# Shaping an antibody against chicken transthyretin

Our target is chicken transthyretin: APLVSHGSVDSKCPLMVKVLDAVRGSPAANVAVKVFKKAADGTWQDFATGKTTEFGEIHELTTEEQFVEGVYRVEFDTSSYWKGLGLSPFHEYADVVFTANDSGHRHYTIAALLSPFSYSTTAVVSDPQE

Our starting binder is an antibody Fv: VH: QVQLQESGPGLVKPSETLSLTCTVSGFSVLLYLVHWVRQAPGKGLEWLGVIFGDLYQRYNTPFTSRLTISVDTSKNQFSLKLSSVTAADTAVYYCARLDGGTISHWGQGTLVTVSS VL: EIVLTQSPDFQSVTPKEKVTITCRASQSVSSFLHWYQQKPDQSPKLLIKHASTLVSGIPSRFSGSGSGTDFTLTINSLEAEDAATYYCQQNFLQPATFGQGTKLEIK

Predicted structure:
């Protein structure tokens, strides 16, 4: 029989990443991403991991319940991406550090636009109450 | 439902600026690559450029001095402006969303005729 | 820029026959080559992505092959509704470019 799960993991996406390849003008697929949360002692602790799809996205990195107020670091393995395409990147990785949910719970999309020698990032922040 | 729809004047005089909008629904204008492509009557498809939010635009080389592609998040719209038009700019203009690495969601297109 | 040259420009074909359209790139595009179908007064429709992946909802008589510089679209038992113009398109490097098109007509 199916289990009824109180507080079940919802399918909402409170933290999503989107990665684009500026050389090809396309999503960057198969980019490994790690997310860390800053601990009280100032060290980075593992929080989530994933790999971008053909759409350059990772959904289900975390849940509404897990994604509490804090300082987060999203790390994109950009060097492996460029090396896999036969290009020599400058950066070992790209990261984005931000404070989440300090003014109430929000949904975040962290976008990264990648070039071999530069990257840009932007965030889209939304209120899920809509 | 992802939808894109082009709009603008059907007739533009030579030397003036062609101005089009692409109204979208079903996705965030800041999070997807949107392309503009045109097709002169009886001719093939010509890529004009691409935009990603307010971070990134690229234009096909012949158009770099005349073409501007922009986004208006409050209206959920993309815009195309092509200055100093001639009869050679008469075409059906498409906006389209890149999805899964390919341009897969196209608007219906809008014909712009450049004529005196 | 990367030039895509299609062959043939035009082909008149009998229903049920196999049709082959080629696309040659002026330099390698790896597998970043896509095929579109366009009928008169309609927007282009994506058929094949990444050289060989059939798009959901497209009939299985369509297939694609190739990598690098030489690519082929095959229609394996042509139907009357397949009369259209077909375009290859690359997005390996910007600017994105299209082939000049191949028009198929029914005899």

The site consists mostly of target strands, with loops at Ala22 to Arg24 and at Glu54 and Phe55. VH lays leucines and aromatic rings against the target's Leu20, Ala111, Leu113 and Val124. VL meets the target's Arg24 and forms a salt bridge with its Glu54.

Numbering runs sequentially along each chain. Binder residues carry a VH or VL label, and unlabelled residues belong to the target. All the structures and outcomes we discuss are computed, and none is measured. Each variant is built on the best design so far, the incumbent, and compared with it.

## 1. VH Asp99→Met

We begin with VH Asp99→Met, and predicted affinity falls. The aspartate, in CDR-H3, rests against Phe55. Methionine might seem a natural partner for that ring, but the variant has no reliably modelled binding position, so contacts cannot explain the loss. We keep the aspartate.

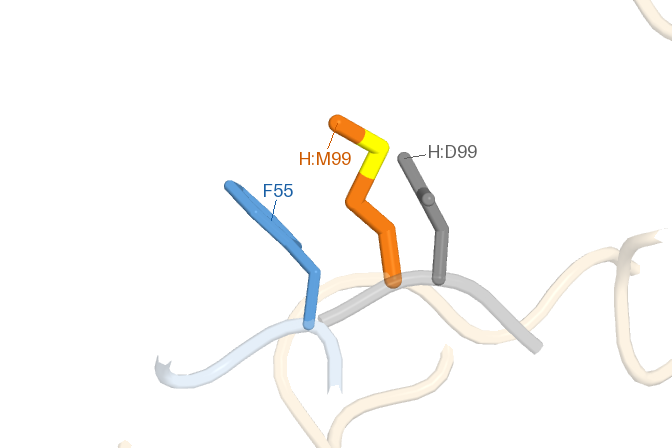
VH Asp99→Met beside Phe55, with the old side chain in gray, the new one in orange and target residues in blue. Only one of the repeated predictions is pictured each time, with dashes for its possible hydrogen bonds; the text counts only contacts that most of the models share.

## 2. VH Gly101→Lys

With VH Gly101→Lys, predicted affinity is about unchanged. This CDR-H3 glycine only grazes Pro27 and Glu54. Lysine brings a positive charge close to Arg24, while the start of VH gains contacts with Ser5, His6 and Gly7. Repulsion may offset those gains, and the incumbent stays.

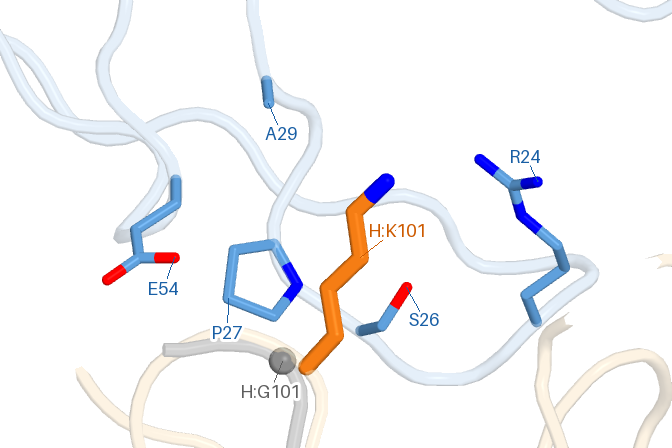
VH Gly101→Lys near the target's Arg24, Pro27 and Glu54.

## 3. VH Gly101→Tyr / VL Gln94→Tyr

The pair VH Gly101→Tyr / VL Gln94→Tyr comes out roughly level in the prediction. VH Tyr101 lies against Ser26, Pro27, Ala29 and Glu54 and hydrogen-bonds to the Ala29 backbone. In CDR-L3, VL Tyr94 keeps glutamine's contacts with Arg24 and Gly25 and adds hydrogen bonds to the backbones of Val23 and Gly25. Notice that a busier interface need not mean tighter predicted binding. Neither tyrosine is kept.

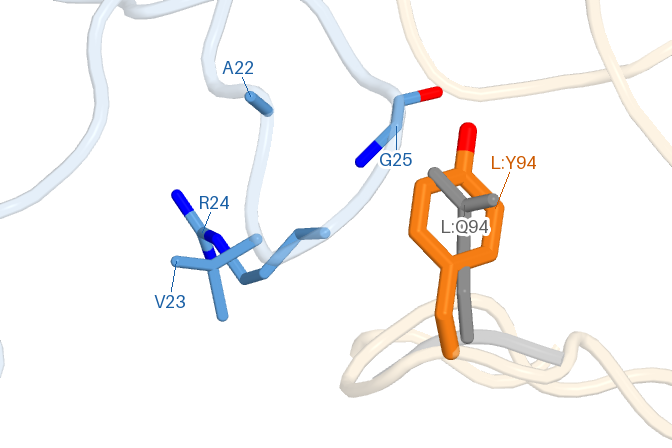
VL Gln94→Tyr along the target loop from Ala22 to Gly25.

## 4. VH Leu33→Ile / VL Asn91→His

Next comes VH Leu33→Ile / VL Asn91→His, and predicted affinity falls sharply. VH Leu33, in CDR-H1, sits against Leu20 and Ser26, while VL Asn91, in CDR-L3, brushes Arg24 and Ser26. The variant cannot be placed with confidence. A branch nearer the backbone or a new ring could crowd this region, but we cannot separate the two, and both are dropped.

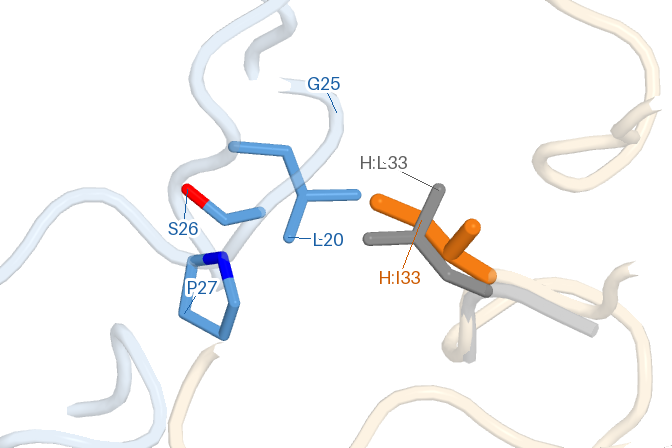
VH Leu33→Ile beside the target's Leu20, Gly25, Ser26 and Pro27.

## 5. VL Phe32→Gln

VL Phe32→Gln leaves predicted affinity much where it was. The CDR-L1 ring leans on Arg24, whereas glutamine finds no lasting partner. Elsewhere, VL His50 gains a hydrogen bond to Glu54 and VH Leu31 loses its bond to Lys18, among other exchanges. The ring seems dispensable, but we keep the incumbent.

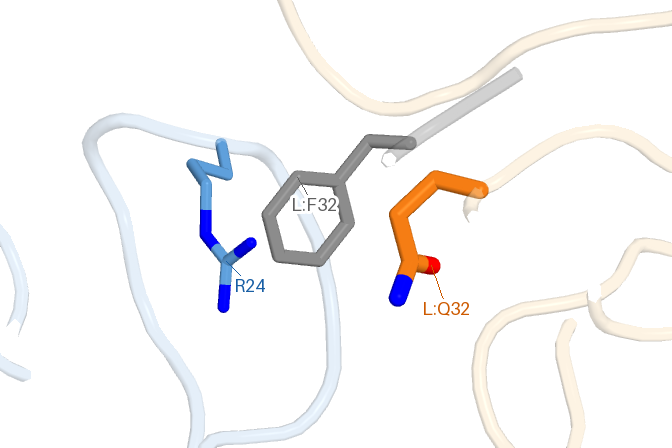
VL Phe32→Gln next to the target's Arg24.

## 6. VH Tyr56→Phe

VH Tyr56→Phe comes out behind in the prediction. This CDR-H2 tyrosine touches Ala22 and Leu113 and hydrogen-bonds to the Ala22 backbone. Phenylalanine lacks only the hydroxyl, which suggests that the bond matters, although there is no dependable model of the new complex to check. Tyrosine stays.

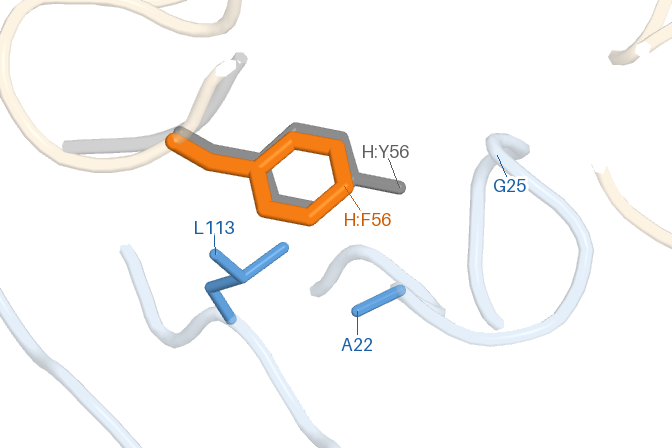
VH Tyr56→Phe among the target's Ala22, Gly25 and Leu113.

## 7. VL Gln94→Leu

With VL Gln94→Leu, predicted affinity rises. Like glutamine, leucine rests on Arg24 and Gly25, but its backbone now hydrogen-bonds to that of Val23, and VL Phe92 settles against Arg24. Leucine may seat CDR-L3 better on this loop. The backbone bond is probably not the whole story, since tyrosine also makes it in the level pair of variant 3. This variant becomes the incumbent.

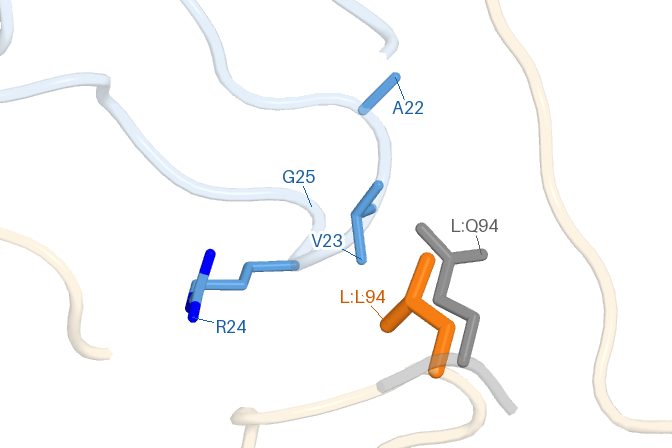
VL Gln94→Leu facing the target's Val23, Arg24 and Gly25.

## 8. VH His35→Tyr / VH Gly100→Lys

The combination VH His35→Tyr / VH Gly100→Lys comes out far behind in the prediction. VH His35, in CDR-H1, just reaches Gly25, and VH Gly100, in CDR-H3, skims Pro27, Glu54 and Phe55. Both substitutions add bulk where room may be short, but without a trustworthy pose we cannot single out either. Neither goes forward.

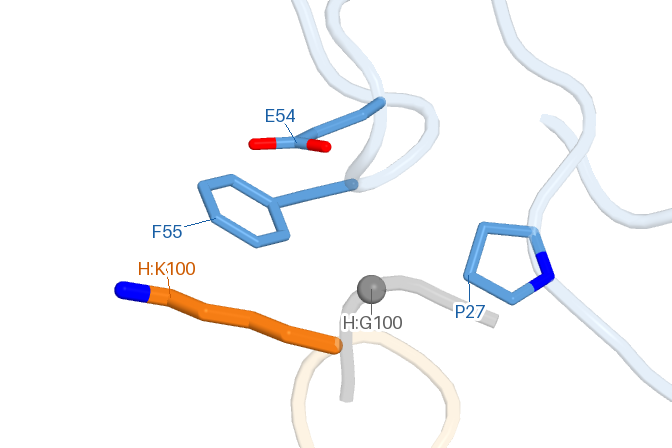
VH Gly100→Lys near the target's Pro27, Glu54 and Phe55.

## 9. VH Gly100→Trp

For VH Gly100→Trp, predicted affinity holds about steady. Tryptophan turns a glancing contact with Phe55 into proper packing, while VH Leu55 shifts from Thr122 to Leu113 and Ser120. So a large side chain can fit here, though without evident benefit, and glycine remains.

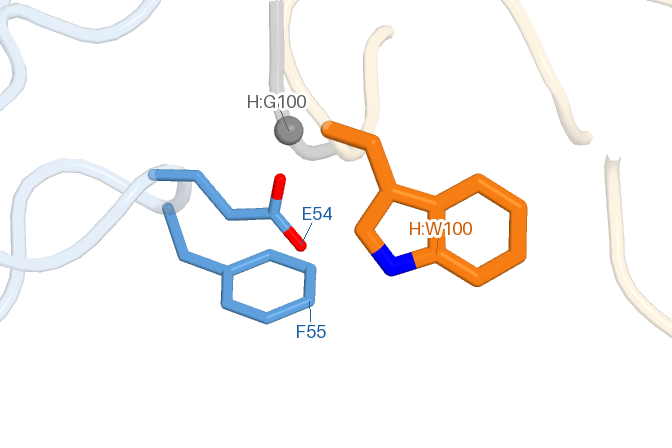
VH Gly100→Trp beside the target's Glu54 and Phe55.

## 10. VH Leu55→Glu / VH Gly101→Leu

Under VH Leu55→Glu / VH Gly101→Leu, predicted affinity falls steeply. In the incumbent, VH Leu55 of CDR-H2 lies on Thr122, and VH Gly101 lightly touches Ser26, Pro27 and Glu54. No convincing complex emerges for the variant. Because VH position 101 has tolerated larger residues, we might suspect the charge of glutamate beside a largely nonpolar patch, but this pair does not isolate it. Both are discarded.

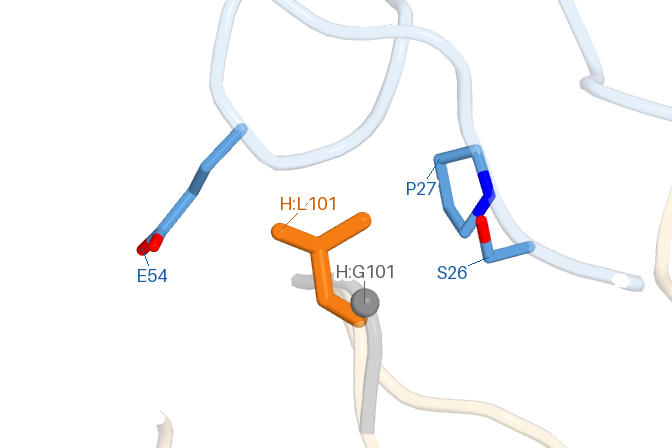
VH Gly101→Leu near the target's Ser26, Pro27 and Glu54.

## 11. VH Leu55→Met / VL Ala96→Trp

VH Leu55→Met / VL Ala96→Trp comes out ahead in the prediction. Methionine, longer and more flexible than leucine, keeps Thr122 and also reaches the nonpolar Leu113. In CDR-L3, where alanine has no stable contact, tryptophan hydrogen-bonds to the Arg24 backbone, and nearby VL Leu94 now touches Val23. Either substitution, or both, could account for the gain. They enter the incumbent together.

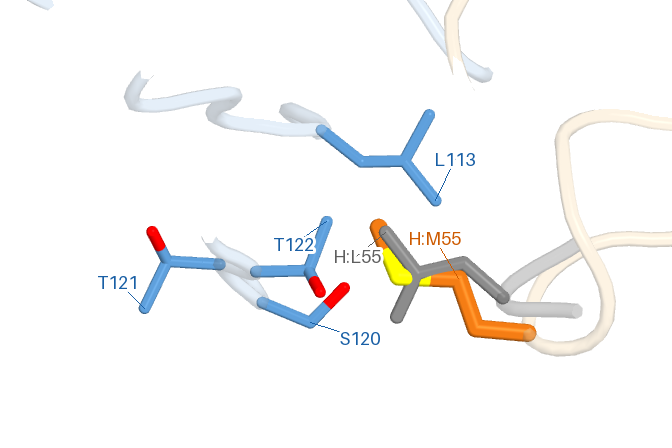
VH Leu55→Met by the target's Leu113 and Ser120 to Thr122.

## 12. VH Gly100→Leu

Now take VH Gly100→Leu: predicted affinity falls. Leucine presses on Phe55, which glycine hardly reaches, but the salt bridge from VL Lys49 to Glu54 disappears. So do the bond from VH Tyr32 to Glu57 and the contact of VH Leu33 with Gly25. Since tryptophan is tolerated here in an earlier incumbent, the cost probably lies in disturbed neighbours more than in size. We keep glycine.

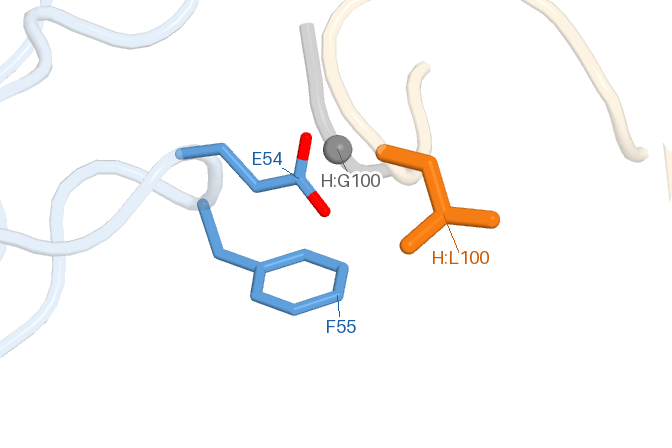
VH Gly100→Leu beside the target's Glu54 and Phe55.

## 13. VH Leu98→Ser

With VH Leu98→Ser, predicted affinity rises. The CDR-H3 leucine lies against Ser26 and Pro27, whereas serine makes no persistent contact. VH Phe52 gains Lys18, but VH Tyr32 loses its bond to Glu57, and VH Leu33 and VH His35 lose contacts with Gly25. These changes do not readily explain the gain, though a smaller residue may let the loop relax. Serine joins the incumbent.

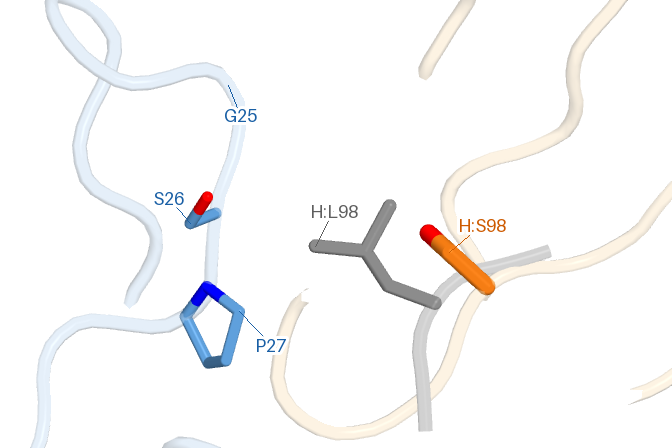
VH Leu98→Ser opposite the target's Gly25, Ser26 and Pro27.

## 14. VL Lys49→Ile

The framework substitution VL Lys49→Ile comes out far behind in the prediction. Lysine pairs with the negative charge of Glu54, while isoleucine is uncharged and scarcely reaches it. Other contacts rearrange too, with VH Leu31 losing its bond to Lys18 and VH Met55 leaving Leu113. The missing salt bridge is the likeliest cause, echoing variant 12. Lysine stays.

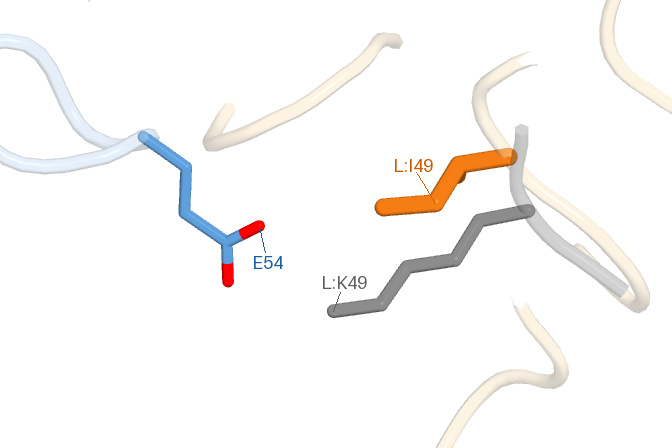
VL Lys49→Ile next to the target's Glu54.

## 15. VH Tyr56→Phe

VH Tyr56→Phe returns on the current incumbent, and predicted affinity probably falls. This time we have a modelled complex: the ring still meets Ala22 and Leu113, but the hydrogen bond to Ala22 and the contact with Gly25 are gone. New CDR-H1 contacts with Leu3, Gly7 and Ser8 do not appear to compensate. Though uncertain, the result agrees with variant 6, and we retain tyrosine.

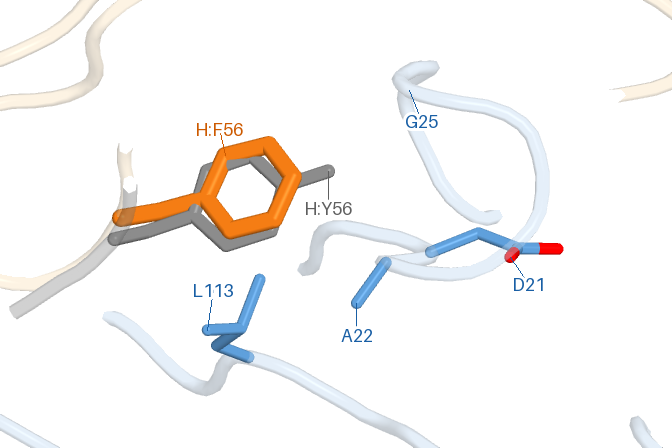
VH Tyr56→Phe among the target's Asp21, Ala22, Gly25 and Leu113.

## 16. VL Leu93→Arg

VL Leu93→Arg finishes about even in the prediction. This CDR-L3 leucine only brushes Val23, and arginine does no more than brush Val23 and Arg24. A few contacts shift elsewhere, but the position seems too peripheral for its charge to matter much. The incumbent stands.

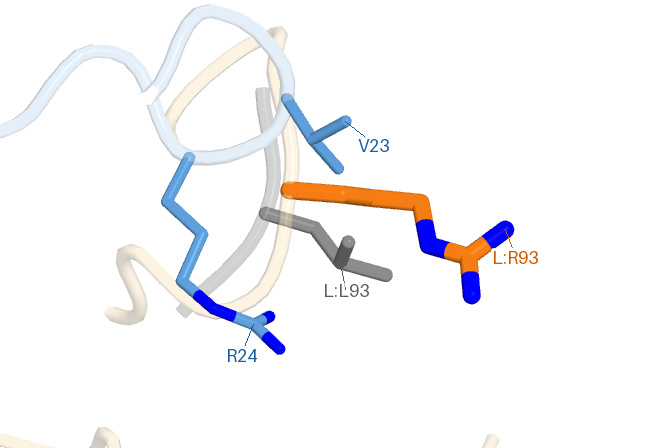
VL Leu93→Arg near the target's Val23 and Arg24.

## 17. VH Leu30→Val / VH Arg58→Met

With VH Leu30→Val / VH Arg58→Met, predicted affinity falls a long way. In CDR-H1, valine keeps leucine's contact with Val124 and adds Leu3. In CDR-H2, methionine gives up arginine's faint touch on Ala22. VH gains further contacts near the target's N-terminus, but VH Leu33 loses its packing with Ser26, VH Met55 with Leu113 and VH Tyr56 with Ala22. That looks like a poor trade of central contacts for peripheral ones, though we cannot assign it to one substitution. Neither is kept.

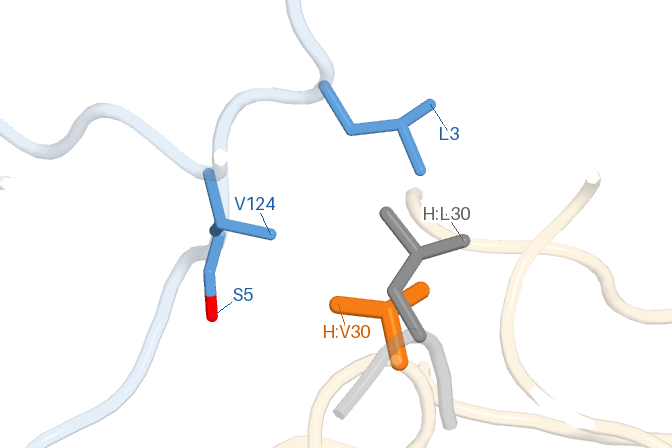
VH Leu30→Val by the target's Leu3, Ser5 and Val124.

## The resulting design and what the target wants

The best design overall is: VH: QVQLQESGPGLVKPSETLSLTCTVSGFSVLLYLVHWVRQAPGKGLEWLGVIFGDMYQRYNTPFTSRLTISVDTSKNQFSLKLSSVTAADTAVYYCARSDGGTISHWGQGTLVTVSS VL: EIVLTQSPDFQSVTPKEKVTITCRASQSVSSFLHWYQQKPDQSPKLLIKHASTLVSGIPSRFSGSGSGTDFTLTINSLEAEDAATYYCQQNFLLPWTFGQGTKLEIK

It carries VH Leu55→Met / VH Leu98→Ser / VL Gln94→Leu / VL Ala96→Trp. It comes out far ahead of the start in the prediction, with a confidently modelled interface.

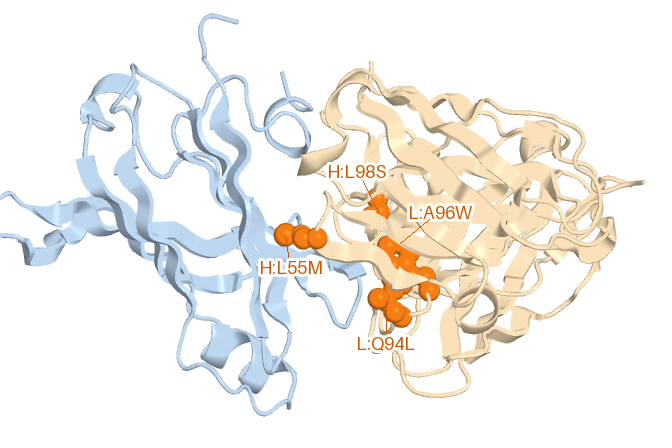
The whole final complex, with the target in pale blue, the binder in pale orange and side chains that differ from the start as orange spheres.

So what does this target want? Over its strands, the predictions favor nonpolar side chains: VH Leu30 and VH Leu31 on Val124, VH Leu33 and VH Phe52 on Leu20, and VH Met55 across Leu113 and Thr122. Along the stretch from Ala22 to Gly25, they favor close packing combined with hydrogen bonds to the target's backbone. That means tyrosine with its hydroxyl at VH 56, leucine at VL 94 and tryptophan at VL 96, remembering that the tryptophan is tested only together with VH Met55. Opposite Glu54, they favor the positive charge of VL Lys49.

In CDR-H3, the predictions favor a small serine at VH 98 and aspartate over methionine at VH 99, and they show no reward for added bulk at VH 100 or VH 101. They argue against breaking the salt bridge, removing the hydroxyl of VH Tyr56, or trading central packing for contacts with the target's N-terminus. On the weaker evidence of paired substitutions, they also discourage a negative charge at VH 55 and reshaping the residues that face Gly25 and Ser26 at VH 33, VH 35 and VL 91.